Substitutions in a minibinder directed at an addiction module killer protein

The target is an addiction module killer protein from Halobacteriovoraceae, and the site combines an N-terminal strand with a neighbouring helical face. All structures and binding effects described here are computed estimates, not experimental measurements.

Target sequence: MKIIKSSKFHKWYKKIDLTQKIQADVRITRILVDSHFGVFKKIDDIYELKFKTGLRVYYSFDGLQLILLLNGGRKNTKRDQNNDIEQAKVIYEEYLNGKSI

Starting binder sequence: QEYIEADVDITGGTRAERFLRALAQIVRFLKGMTDLDELIDLIYRAAKEDGVTKAELQRAVEKALQ

Predicted complex (target, then binder):
Amino acid sequence: MKIIKSSKFHKWYKKIDLTQKIQADVRITRILVDSHFGVFKKIDDIYELKFKTGLRVYYSFDGLQLILLLNGGRKNTKRDQNNDIEQAKVIYEEYLNGKSI
Amino acid sequence: QEYIEADVDITGGTRAERFLRALAQIVRFLKGMTDLDELIDLIYRAAKEDGVTKAELQRAVEKALQ
């Protein structure tokens, strides 16, 4: 299974503290292990992972063997959340376009 | 757009074995940020709801660092 992290996700990840990094990594690990048995669904899917601390991670899949970590953020207004989702979609589209070349 | 890639071995074994192996990879990504015992303790606290024991995690980390 491959994990691909966008530069935007990585920049966000560097800013959160070690405890939050580990909580995020464990949650992502659970997704990898549990989703490995799932049927491949390539649709316009940006998934949101919510944490009790208010952190959010946006991710998607590319096949059965790859998870894309698109960006992260914090719980704020609906407008901020919509901006994070739209940015995640842009990052996902850029990945797919680069992959097809 | 730059991307960072990492491989995680989640193939083979039971779900519990795959989960432990993948958790141990977190140590490889984060080693050097604090001591090894603290990393293991933090991962264990985050993963104990999944039925992971600290001893199982310690053994999985030893294998991952060899």

The 66-residue binder initially pairs its N-terminal segment with the target backbone between M1 and S7, while two of its helices cover the target from L18 to D34. Each trial is compared with the parent sequence, the best design up to that point.

Taken together, L23→H, L30→S and T34→D appear to disfavor binding strongly. In the parent sequence, these helix and loop residues rest on target V26 and T29, I22, and L18, respectively. The variant has no reliable pose, plausibly because more polar side chains suit this largely nonpolar surface poorly.

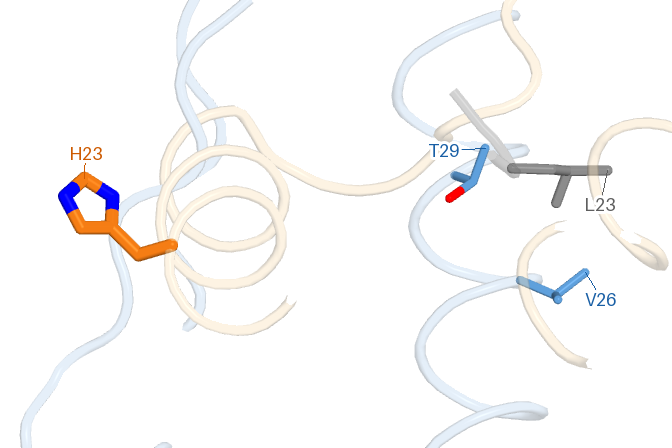
L23→H is overlaid on the parent pose near target V26 and T29, with the old side chain gray, the new one orange and target residues blue. Only one of the repeated predictions is pictured each time, with dashes for its possible hydrogen bonds; the discussion ignores those that don't recur across predictions.

After E2→D, predicted binding remains comparable. Both residues hydrogen-bond to target S7 through the backbone, which a shorter side chain can do equally well. The parent sequence is retained.

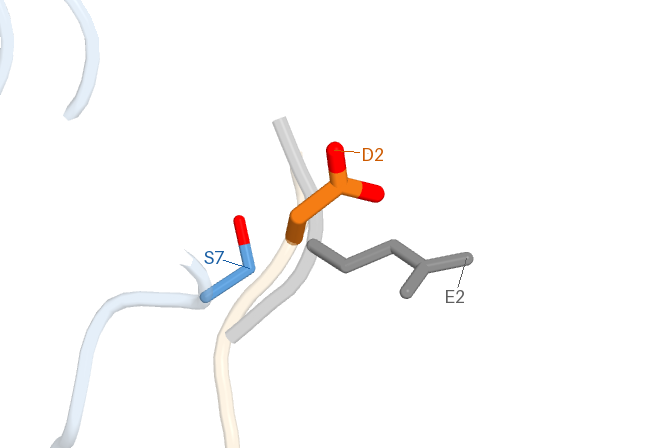
E2→D is shown with target S7.

Relative to the parent sequence, D7→E does not appreciably alter the modelled association. Either acidic side chain only grazes target M1 and K2 from this loop, and the substitution is not kept.

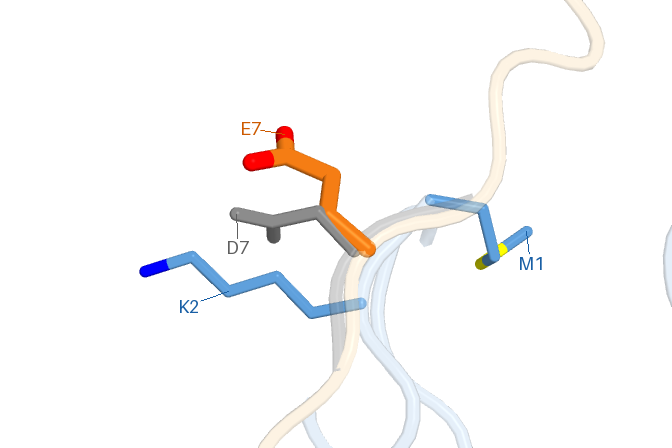
D7→E is shown with target M1 and K2.

Grafting E5→L, D7→Y and D50→W onto the parent sequence leaves its predicted grip about the same. Binder L5 and Y7 lie against target K2, and W50 against target V26 and R30. The new packing may offset the lost salt bridges to K2 and R30. None is carried forward.

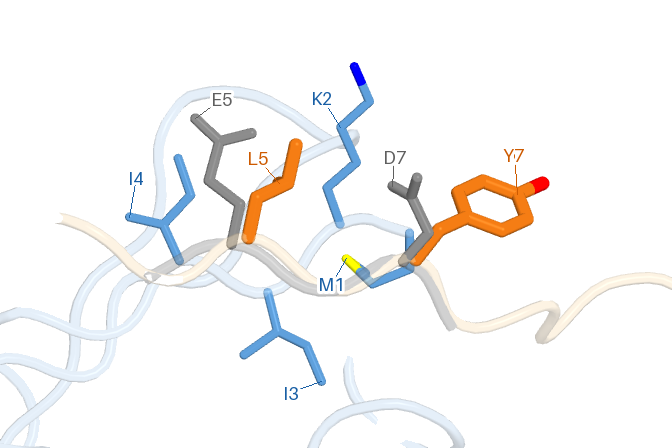
E5→L and D7→Y are shown with target M1, K2, I3 and I4.

The variant with I10→L, A22→W and I26→A is probably a much weaker binder. Originally, binder I10 meets target M1 and H36, A22 skims target T29 and V33, and I26 covers target D25 and V26. No dependable pose emerges. Crowding by tryptophan and a gap left by alanine are both possible causes.

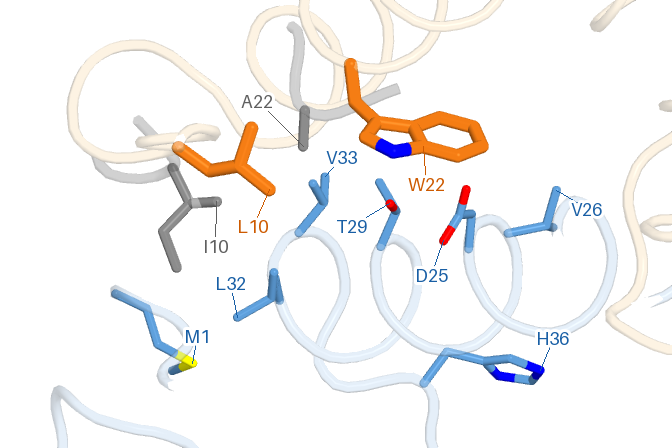
A22→W and I10→L are shown with target residues including M1, T29, V33 and H36.

On its own, A6→M appears to be binding-neutral. It preserves the backbone hydrogen bond to target I3 and reaches target K5, without evident benefit, so binder A6 stays.

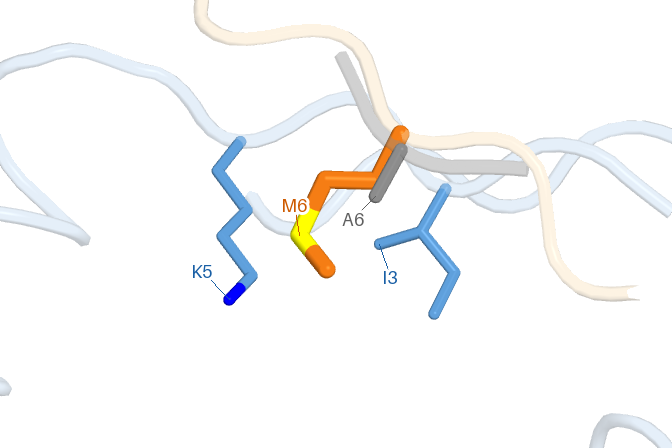
A6→M is shown with target I3 and K5.

With R15→K, F19→E and L30→R, predicted binding deteriorates sharply, and the binder cannot be placed with confidence. In the parent's first helix, R15 pairs with target D34, F19 covers target T29, R30 and V33, and L30 meets target I22. Charging two hydrophobic contact positions is a likely cost.

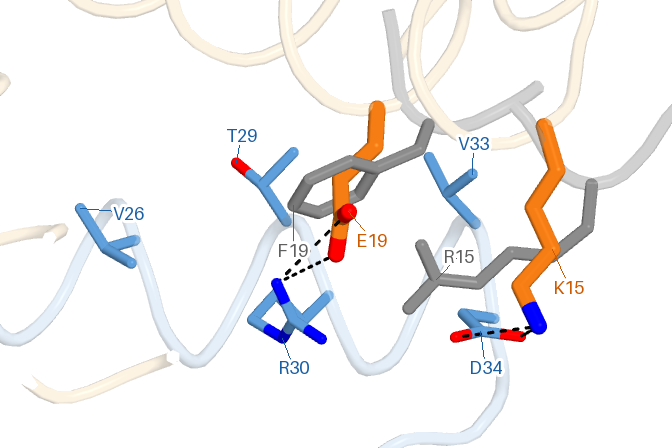
F19→E and R15→K are shown with target V26, T29, R30, V33 and D34.

Introducing R15→E, R18→E and A22→F greatly weakens the modelled association, leaving no trustworthy pose. Binder R15 loses its charge complementarity with target D34, and R18, which lies against target F37, also turns acidic. Repulsion from D34 or crowding by phenylalanine near target T29 and V33 could be responsible.

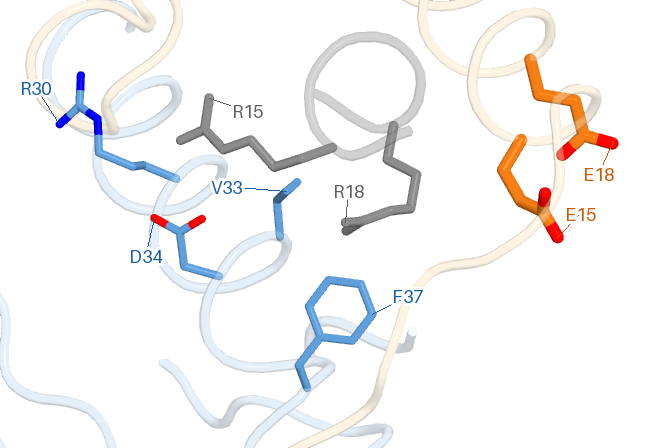
R15→E and R18→E are overlaid on the parent pose near target R30, V33, D34 and F37.

Placing F19→W in the parent sequence loosens its predicted grip. Tryptophan retains target T29, R30 and V33 and adds V26, but binder L23 loses target T29. The larger ring may disturb neighbouring packing, and it is not kept.

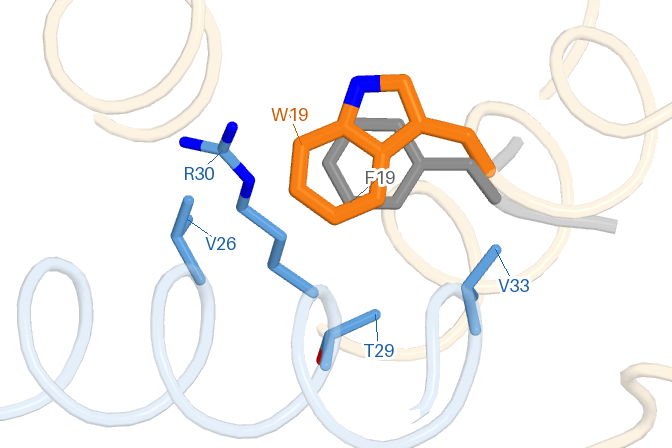
F19→W is shown with target V26, T29, R30 and V33.

The variant with I4→E, A6→L and V27→I is probably the stronger binder. Binder E4 trades packing on target H10 for a salt bridge to target K5, and L6 adds side-chain contact with target I3. Both keep their backbone hydrogen bonds. Binder I27 reaches target D25, whereas valine had no steady partner. Nearby contacts rearrange, with binder I10 gaining target L32 and F19 losing target V33. The individual contributions cannot be separated, and all three enter the parent sequence.

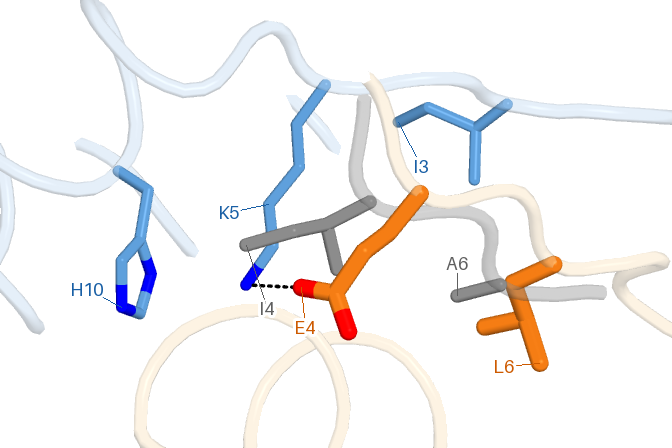
I4→E and A6→L are shown with target I3, K5 and H10.

In combination, L6→I, F29→A and K31→R appear to disfavor binding. Binder position 6 shifts its packing from target I3 to K5, and alanine gives up the contacts that F29 makes with both. Binder R31 gains target Y13 and K21 and a salt bridge to target D25, while binder L42 and R45 lose target I22. The losses seemingly outweigh the gains, and the set is dropped.

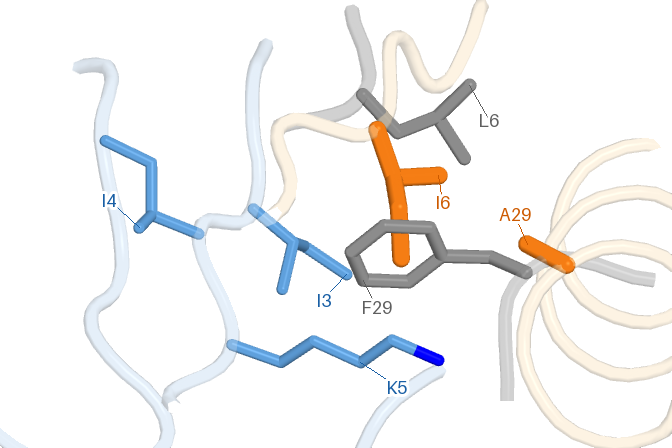
L6→I and F29→A are shown with target I3, I4 and K5.

Following L6→M, R18→W and K31→M, computed binding deteriorates markedly and no reliable pose remains. Binder L6 rests on target I3 in the parent sequence, whereas R18 and K31 only brush target V33 and Y13. Since methionine was tolerated at position 6 earlier, these contacts offer no clear explanation.

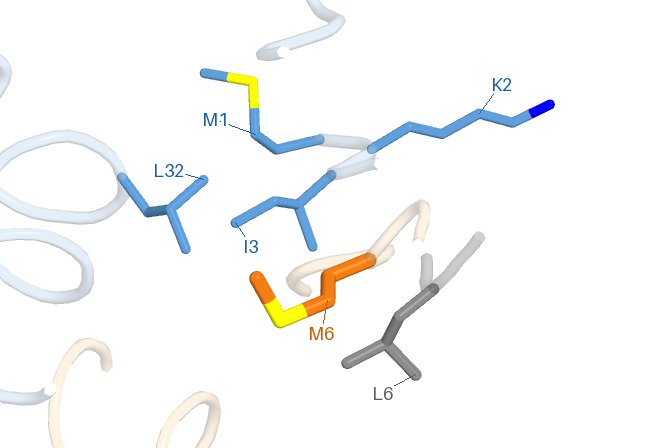
L6→M is overlaid on the parent pose near target M1, K2, I3 and L32.

Relative to the parent sequence, E4→Q, E5→K and L30→W greatly weaken the predicted association. Binder Q4 loses both the backbone bond and the salt bridge to target K5, and binder K5 confronts target K2 with a like charge. Binder L30, which lies on target F9 and Y13 in this parent, gives way to a tryptophan that hydrogen-bonds to Y13 and touches target K21. The pose shifts, and disrupted strand pairing may account for much of the loss.

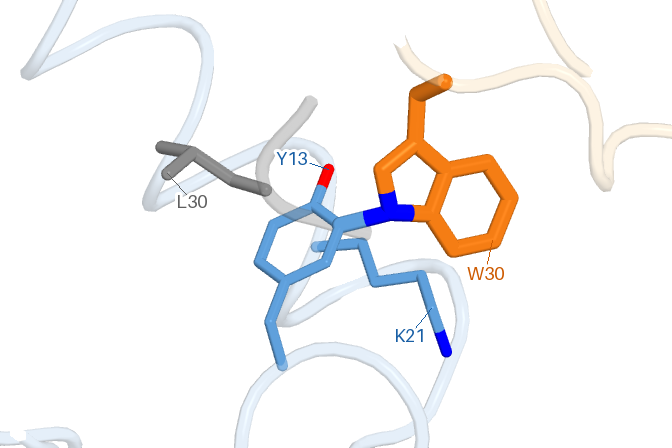
L30→W is shown with target Y13 and K21, with the old binder overlaid on the new pose.

Grafting I27→N, F29→Q and L30→H onto the parent sequence severely loosens its modelled grip. The original side chains pack against target D25, I3 and K5, and F9 and Y13, respectively. With all three made polar, no pose is dependable, perhaps because too much hydrophobic surface disappears at once.

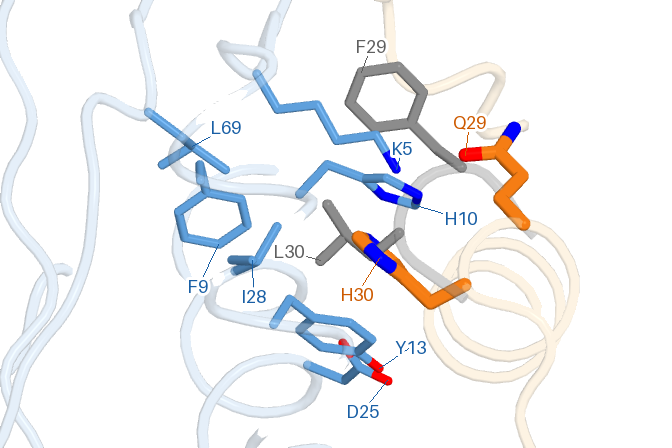
L30→H and F29→Q are shown with target residues including K5, F9, Y13 and D25.

Versus the parent sequence, the F19→M variant is probably the weaker binder. Methionine touches target R30 and V33 as well as the T29 that phenylalanine contacts here, while binder R45 loses target I22. As with tryptophan, broader contact does not help, which suggests a preference for the size and shape of the phenyl ring.

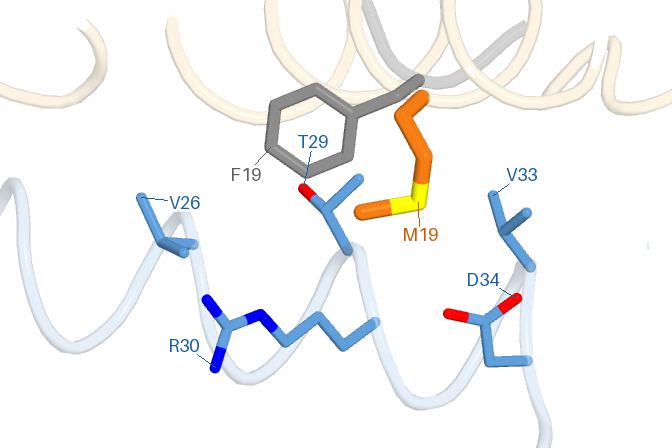
F19→M is shown with target V26, T29, R30, V33 and D34.

Taken on its own, F29→R appears to favor binding. Phenylalanine's contacts with target I3 and K5 give way to a glancing approach to target D25, and the pose shifts. Binder Q1, Y3 and R15 gain contacts with target S7, K5 and D34, respectively, while binder E4 and E5 lose their salt bridges. A positive charge near D25 may help, although the contacts do not fully explain the gain. Binder R29 joins the parent sequence.

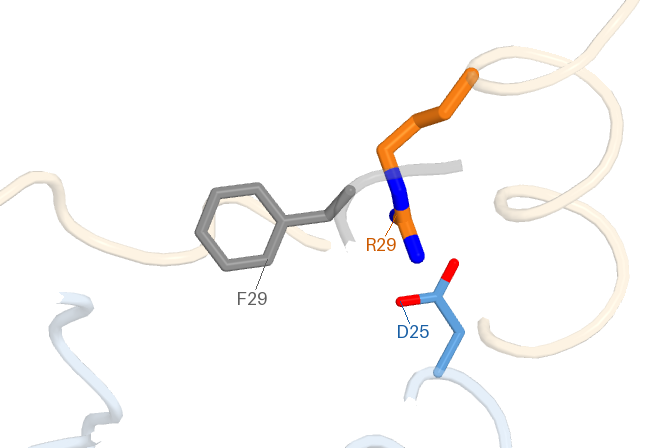
F29→R is shown with target D25, with the old binder overlaid on the new pose.

After M33→E, L42→M and I43→V, predicted binding improves. Binder E33 keeps target L18 but releases K21. In the second helix, binder M42 adds target T19 to L18 and I22, V43 still meets I22, and A46 gains a backbone hydrogen bond to target R30. Binder L23 loses target V26 and T29. Closer seating of the second helix may explain the result, and all three substitutions are kept.

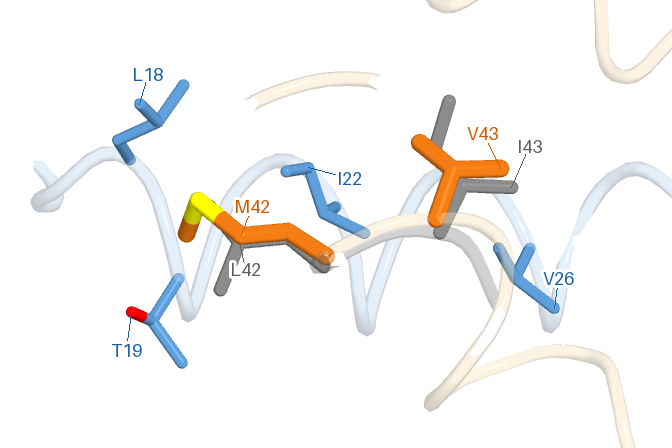
L42→M and I43→V are shown with target L18, T19, I22 and V26.

The best design overall carries I4→E, A6→L, V27→I, F29→R, M33→E, L42→M and I43→V. It is predicted to bind far better than the starting design, with a confidently modelled interface in which binder R29 forms a salt bridge to target D25.

Final binder sequence: QEYEELDVDITGGTRAERFLRALAQIIRRLKGETDLDELIDMVYRAAKEDGVTKAELQRAVEKALQ

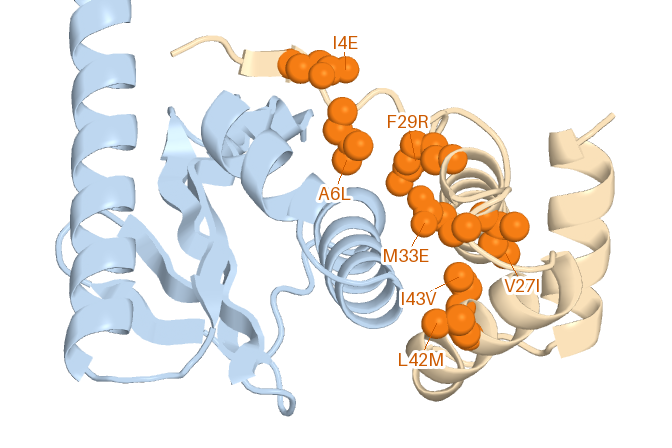
The final complex is shown with the target pale blue, the binder pale orange and the substituted side chains as orange spheres.

For this target, the predictions favor backbone pairing of binder positions 2, 4 and 6 with target S7, K5 and I3, with Y3 lying across target I4, K5, S6 and Y95. Side chains are more forgiving at binder positions 2 and 7. The helical face suits hydrophobic residues: phenylalanine at 19 over target T29, R30 and V33, isoleucine at 26 over target D25 and V26, and methionine and valine at 42 and 43 against target I22. Complementary charges complete the modelled interface, with binder R15, R29 and D50 facing target D34, D25 and R30, though D50 appears replaceable.

Tryptophan and methionine at binder position 19 are each disfavored in the predictions. Evidence from combined substitutions also argues, less directly, against bulky rings at 22, alanine at 26, replacing L30 with polar or larger residues, and placing like charges opposite target K2 or D34.